Stepwise substitutions in a minibinder against a fungal thioredoxin-dependent peroxiredoxin

Target, a thioredoxin-dependent peroxiredoxin from Fungi: MTISVGDTLPQCTLTYVPYDPNVSSTACPAPVPYNLGKELKGKKAVIFAIPGAFTPTCSEQHAPAFLEKFDELKKAGVDVIICTAANDGFVMGAFGRHLGVKDKIIMASEGGSDFFQQLGLTLDLSSRGMGIRSKRFALVVDDLKVTYVGVDEQGLDRSGPDAVLKSL
Starting binder, a 77-residue minibinder: MSREEELEEIFERMEQAFYRGEYELAIAYAKELREKDPEFLARLIAEGMNSAKSPERASAYDFALAMFLDAYLREEQ

Backbone model:
Amino acid sequence: MTISVGDTLPQCTLTYVPYDPNVSSTACPAPVPYNLGKELKGKKAVIFAIPGAFTPTCSEQHAPAFLEKFDELKKAGVDVIICTAANDGFVMGAFGRHLGVKDKIIMASEGGSDFFQQLGLTLDLSSRGMGIRSKRFALVVDDLKVTYVGVDEQGLDRSGPDAVLKSL
Amino acid sequence: MSREEELEEIFERMEQAFYRGEYELAIAYAKELREKDPEFLARLIAEGMNSAKSPERASAYDFALAMFLDAYLREEQ
Repeated sequence: MTISVGDTLPQCTLTYVPYDPNVSSTACPAPVPYNLGKELKGKKAVIFAIPGAFTPTCSEQHAPAFLEKFDELKKAGVDVIICTAANDGFVMGAFGRHLGVKDKIIMASEGGSDFFQQLGLTLDLSSRGMGIRSKRFALVVDDLKVTYVGVDEQGLDRSGPDAVLKSL
Repeated sequence: MSREEELEEIFERMEQAFYRGEYELAIAYAKELREKDPEFLARLIAEGMNSAKSPERASAYDFALAMFLDAYLREEQ
């Protein structure tokens, strides 16, 4: 069953590499847990997902678009912005450093957990050796309650920052 | 040098660039791998991730998947 507006965000622990401006770009800091229920309680969050880090579409459009609109999202009351993908936490951390997101976007690995499956937003590429990925989507979550769901089968429209801003 | 050895050498260069934080160079090597043999490399990556000797090696495989995923997504559009 696909996640809908009004649903409670499924409980899941993602992983991410915290931003540390004192850590060298050549260091590979280990990812740490990010418990969605604990971290997002009482907060307004945007969670968007990409089928894979470092793809030209994700690298050139989706995540950079949210970074560009960071100030507008904060003005609209968003406390936390999370980019998530099926990639492991080290790759998500590297992707964030590549894009220069710093502490503005949490780059979180779903990491073979069941978050996308619980949302009903998987893209199953197992037959091609690429595993189970996410569809391209965005959620707005207010104190763990879903207030917006945007899914893109092609391109970047409903899952982009403009659609998210309109929902706020 | 066999074709497989050539592909593995390019992958090692990609891996080294990725660890150094030279992401543009790592992307260029990953694109070269995809251009040379996309189907062989997809199978190699899937097998390598299942048997990776270290987390760092597994991450290099996961990074390289970006080029195969991108190609797949563009072909399905």

Every structure and every binding outcome below was computed from models of the two proteins together; none was measured.

The site on the target combined a helical patch (F90, V91, A94, R97, H98), a loop running from P51 to P56 with F54 at its center, the polar pair N87 and D88, and a rim of L125, R128, G129, M130 and R133. Three binder helices met it. F18 on helix 1 lay against the target's F54, V91 and A94, and Y23 and I27 on helix 2 also reached F54. Helix 4 supplied the rest: D62 faced N87, D88 and R133, L69 sat over P51, T55, M130 and R133, and Y72 covered L125, R128 and M130. In each step, substitutions were made on the best design so far, called the template.

1. Y19H+D62N+L65T was tried on the starting binder. In this model, the three substitutions together appeared to leave the binder better at binding the target, and they became the template. D62 had bonded to the target's N87 and R133 but sat close to D88, a like charge. N62 kept the N87 hydrogen bond and gave up the salt bridge to R133, while T65 gained a hydrogen bond to R133 in place of L65's contact with M130. H19 touched the target only lightly, as Y19 had. Relief of the repulsion at D88 may have helped, but the three effects were not separated.

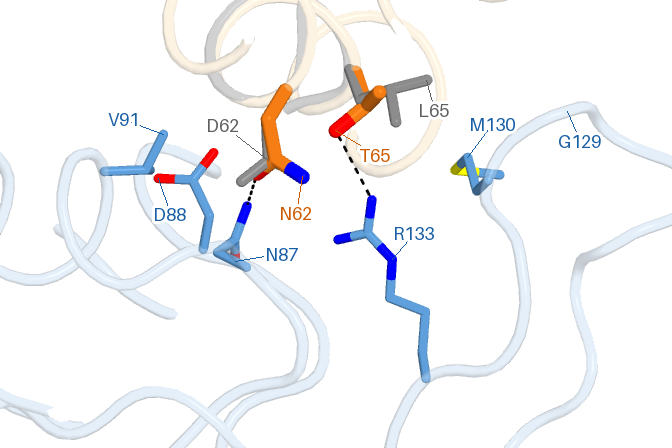
Close-up of D62N and L65T, old side chains gray and new ones orange, with the target's N87, D88, V91, G129, M130 and R133 in blue. These views use one predicted model apiece and draw its polar contacts as dashes; some don't hold up in repeat predictions, and the text doesn't count them.

2. N62A was tried on the new template. For the binder carrying N62A, the predicted association with the target was strongly disfavored relative to the running best, so N62 stayed. N62 had hydrogen-bonded to the target's N87 and rested against N87, D88 and V91. The model gave no reliable placement for A62, so its contacts could not be read. Alanine's small, nonpolar side chain cannot make that hydrogen bond, which probably contributed.

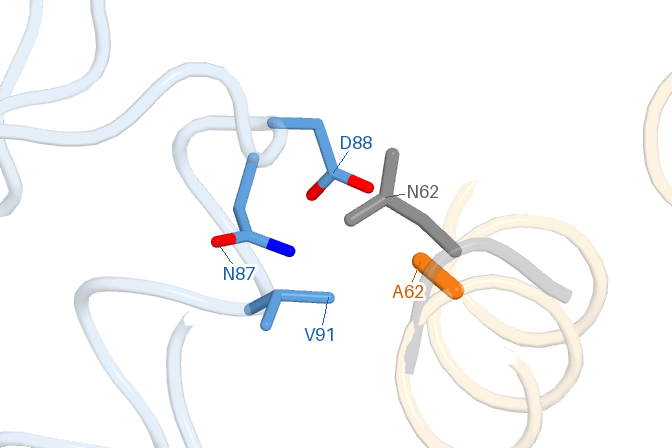
Close-up of N62A beside the target's N87, D88 and V91.

3. E56D+A58S+Y72F was tried next. Relative to the running best, the trio was predicted to weaken the association with the target by a wide margin, and the template was unchanged. Before the change, E56 lay against the target's F90, A58 only grazed D88, and Y72 covered L125 and R128. None of the new side chains could be placed with any certainty. Y72F removes a hydroxyl and E56D shortens an acid, but the combination does not show which substitution did the harm.

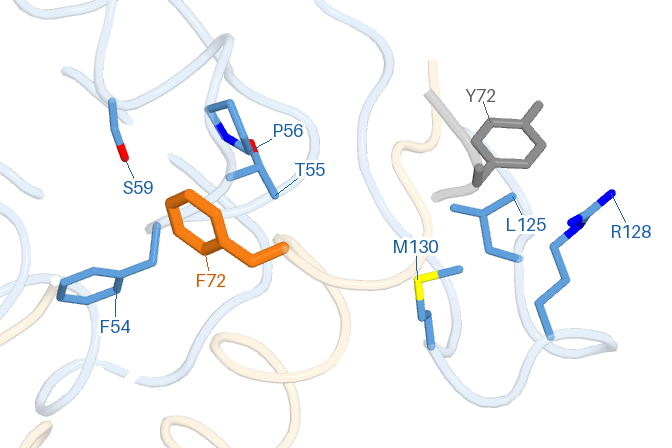
Close-up of Y72F laid onto the earlier pose, near target residues including L125, R128 and M130.

4. N62M returned to position 62. Our model estimated that N62M greatly diminished binding, and N62 was kept. M62 still rested on the target's N87 and V91, but the hydrogen bond to N87 and the contact with D88 were gone. Elsewhere on the binder, Y72 exchanged L125 for M130 and D70 left P56. Methionine has bulk but cannot replace the amide's hydrogen bonding, a likely reason that would also fit N62A.

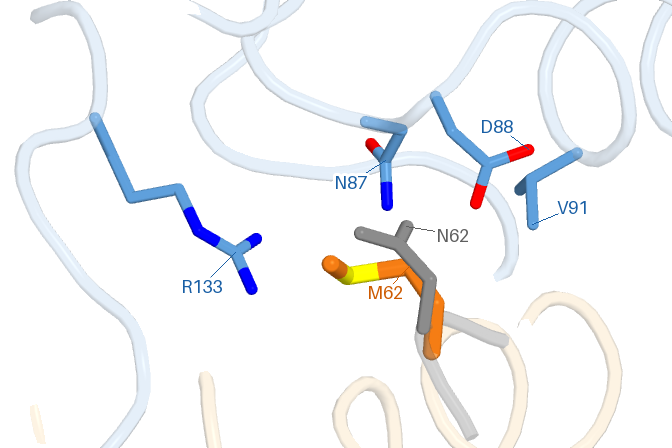
Close-up of N62M beside the target's N87, D88, V91 and R133.

5. F18I+F68V+E76D was tried on the same template. Judged against the running best, the trio was predicted to confer much diminished binding to the target, and it was dropped. F18 had filled the space against the target's F54, V91 and A94, F68 had rested on M130, and E76 had only brushed Q154. The model settled on no dependable position for any of the replacements. Both F18I and F68V give up an aromatic ring, which may have mattered, but this step could not divide the loss among the three.

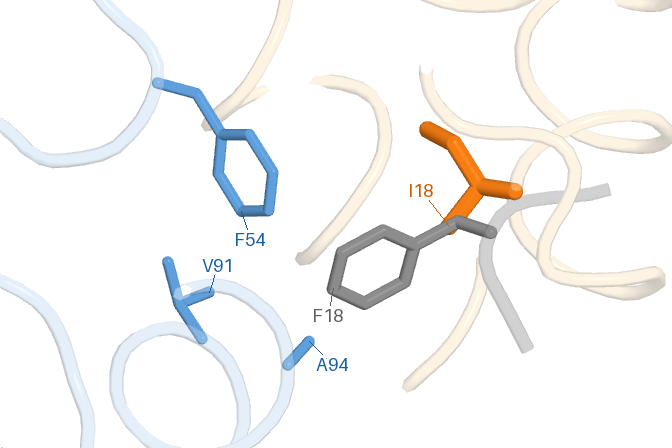
Close-up of F18I beside the target's F54, V91 and A94.

6. E56I was tried alone. With E56I, the binder was predicted to bind the target more avidly, and I56 joined the template. Both E56 and I56 lay against the target's F90, so the list of contacts hardly explains the gain. A plausible reason is that an uncharged, greasy side chain suits the aromatic F90 better than an acid does.

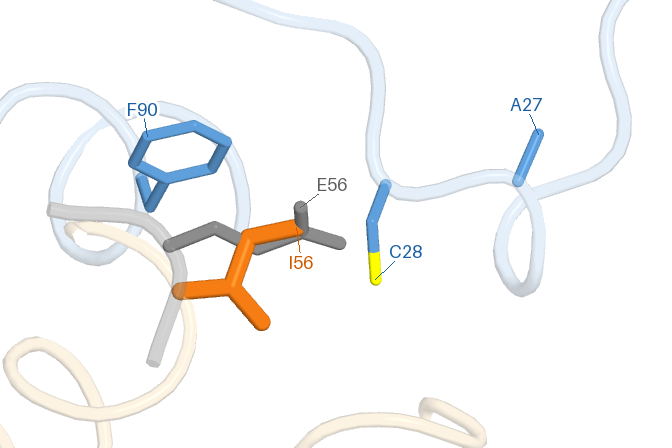
Close-up of E56I beside the target's A27, C28 and F90.

7. F18N+L69Q+R74M was tried on the updated template. In this model, the trio appeared to leave the binder far worse at binding the target, and none of it was kept. F18 had covered the target's F54, V91 and A94, L69 had sat against P51, G52, T55 and M130, and R74 had come just within reach of P56. The new side chains had no trustworthy placement. F18N and L69Q both put polar groups where nonpolar ones had been, a probable source of trouble, though their shares remained unknown.

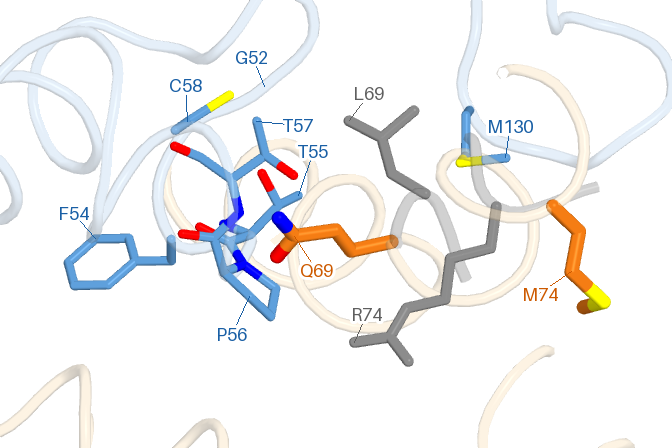
Close-up of L69Q and R74M laid onto the earlier pose, near target residues including G52, T55, P56 and M130.

8. F68M was tried alone. For the binder carrying F68M, the predicted association with the target was favored over the running best, and M68 entered the template. F68 had rested on the target's M130; M68 kept that contact and added G129. The binder's I27 also gained a contact with F54. Methionine's long, flexible, nonpolar chain may have suited this edge of the site better than the rigid ring.

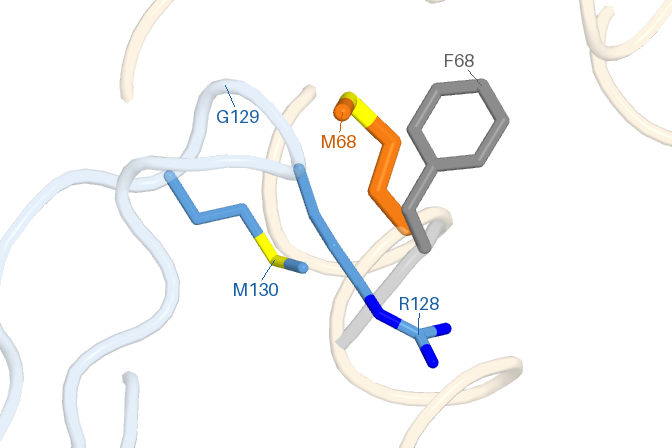
Close-up of F68M beside the target's R128, G129 and M130.

9. F18L tested position 18 by itself. Relative to the running best, F18L was predicted to weaken the association with the target severely, so F18 stayed. The phenylalanine had lain against the target's F54, V91 and A94, and L18 found no reliable position there. Leucine is also nonpolar but lacks the flat aromatic ring, which suggests that greasiness alone was not enough.

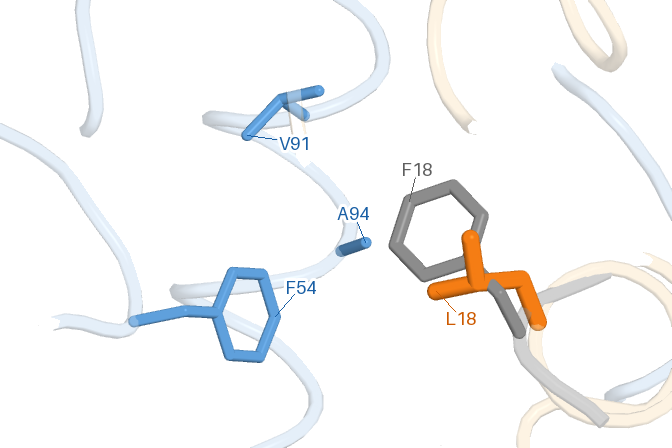
Close-up of F18L beside the target's F54, V91 and A94.

10. R74S was tried on helix 4. Our model estimated that R74S did not appreciably change binding, and the template kept R74. Neither the arginine nor the serine held a lasting contact with the target. That fits the outcome: the charge and length lost here were probably doing little at the interface.

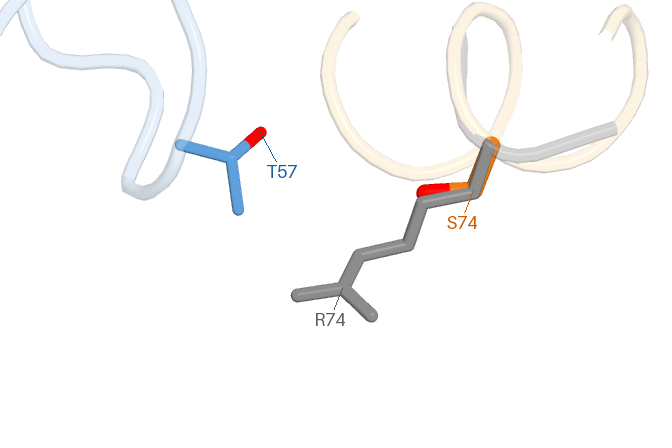
Close-up of R74S, with the target's T57 the nearest residue drawn.

11. F18A went back to position 18. Judged against the running best, F18A was predicted to confer greatly diminished binding to the target, and F18 was retained. The ring's contacts with the target's F54, V91 and A94 had no dependable replacement in the model. Alanine is much smaller and has no ring, so it probably left that space poorly filled.

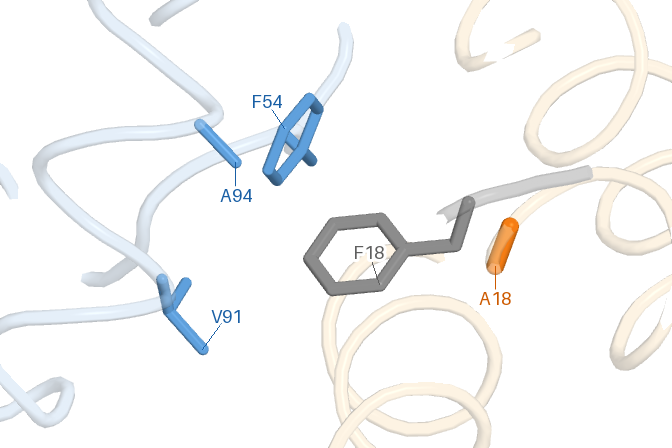
Close-up of F18A beside the target's F54, V91 and A94.

12. A58P was tried on helix 4. With A58P, the binder was predicted to bind the target far less avidly, and A58 stayed. A58 had merely grazed the target's D88, so lost contacts do not account for so large a drop, and P58 could not be placed reliably. Proline is rigid and often fits poorly within a helix, so the damage may have come through the binder's own shape.

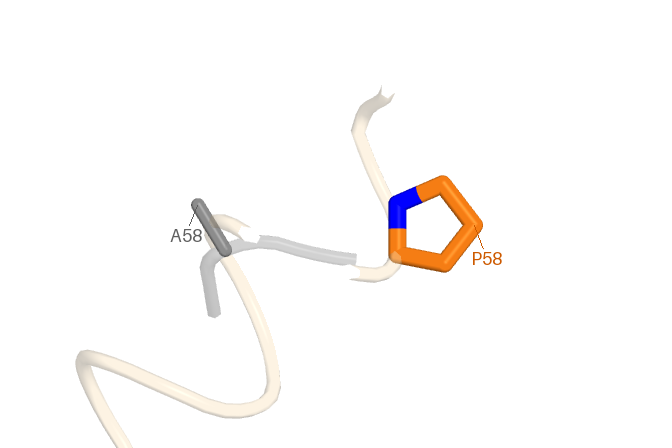
Close-up of A58P laid onto the earlier pose, with no target residue close enough to be drawn.

13. N62Y+M67I+E76Y was tried as a group. In this model, the three substitutions appeared to leave the binder far worse at binding the target, and the template stood. N62's side chain had hydrogen-bonded to the target's N87 and to the backbone of D88, and the backbone of E76 had bonded to Q154. M67 had no lasting target contact. No new side chain was placed with certainty. Replacing the compact amide with a bulky ring may have cost the most, but the group does not prove it.

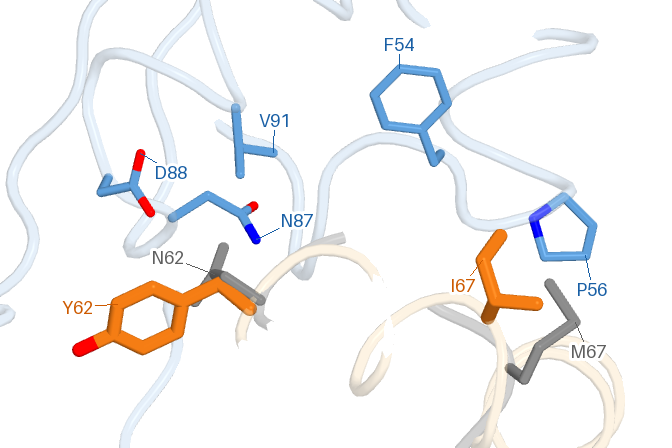
Close-up of N62Y and M67I beside the target's F54, P56, N87, D88 and V91.

14. F18N was tried alone. For the binder carrying F18N, the predicted association with the target was heavily disfavored relative to the running best, and F18 remained. Its contacts with the target's F54, V91 and A94 were again left without a reliable substitute. Asparagine is polar and has no ring, a likely mismatch for this largely nonpolar spot. On its own, then, this substitution was predicted to be enough for a large loss.

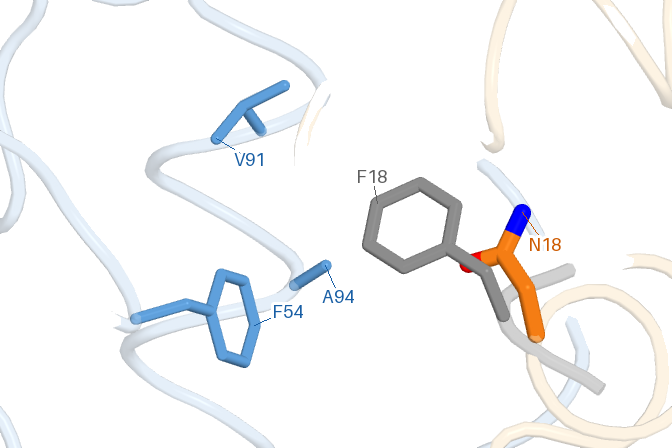
Close-up of F18N beside the target's F54, V91 and A94.

15. G21Y was tried in the loop between helices 1 and 2. Relative to the running best, G21Y was not predicted to alter the association with the target noticeably, and G21 was kept. The glycine had only grazed the target's S25, whereas Y21 lay against R97. The added contact brought no predicted gain, and the contacts do not show why.

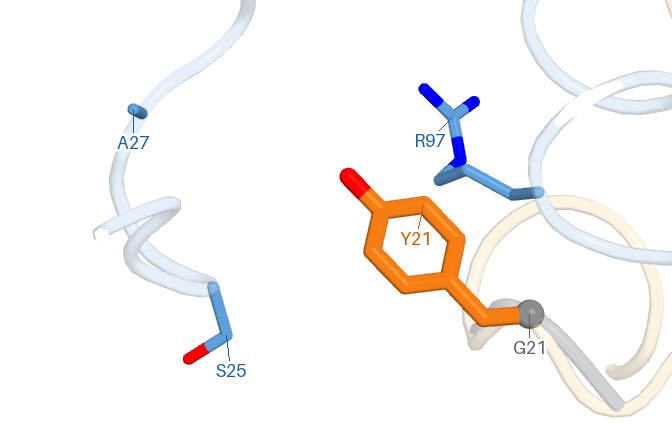
Close-up of G21Y beside the target's S25, A27 and R97.

16. A66E was tried on helix 4. Our model estimated that A66E sharply diminished binding, and A66 was kept. E66 made many new contacts: a salt bridge with the target's R133, hydrogen bonds to N87 and the backbone of A53, and packing on G52. It lost A66's contact with F54, while T65 lost its hydrogen bond to R133 and M68 came away from G129 and M130. A large, charged side chain in place of a small one probably disturbed its neighbors more than its new bonds repaid.

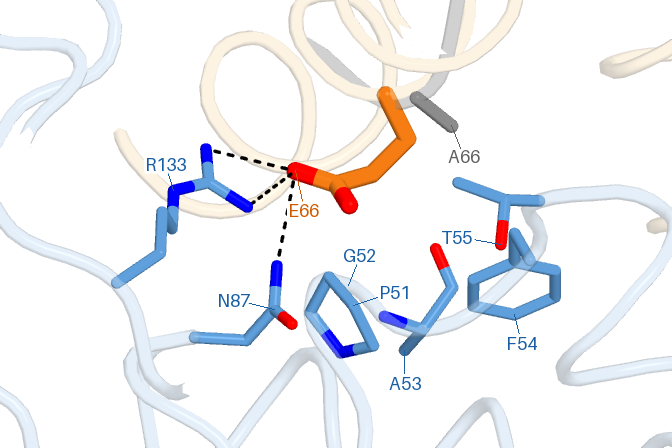
Close-up of A66E beside target residues including G52, A53, F54, N87 and R133.

The best design was therefore the template from step 8, carrying Y19H+D62N+L65T+E56I+F68M, and it was predicted to bind far better than the starting binder.

Final binder: MSREEELEEIFERMEQAFHRGEYELAIAYAKELREKDPEFLARLIAEGMNSAKSPIRASAYNFATAMMLDAYLREEQ

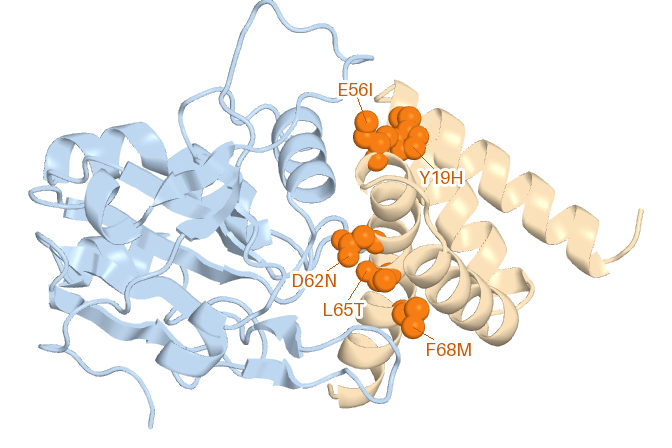
The whole final complex, target pale blue and binder pale orange, with the side chains that differ from the start shown as orange spheres.

What this target wants from a binder, as far as the predictions favor it, is an aromatic anchor flanked by precise polar contacts. Position 18 should stay phenylalanine against the target's F54, V91 and A94: leucine, alanine and asparagine each failed alone in the model. Position 62 favors asparagine, which can hydrogen-bond at N87 and D88; alanine and methionine were both predicted to be much worse. Position 56 favors a nonpolar side chain against F90, and position 68 favors methionine along G129 and M130. Position 66 should stay small, and proline is best avoided at 58. Threonine at 65, bonded to R133, belongs to the best design, but its own share was never isolated. L69 and Y72 make broad contacts and look worth keeping, though they were changed only in groups. Positions 21 and 74 appear tolerant of the single changes tried. New contacts alone are a poor guide: G21Y gained one without benefit, and A66E gained several at a heavy predicted cost.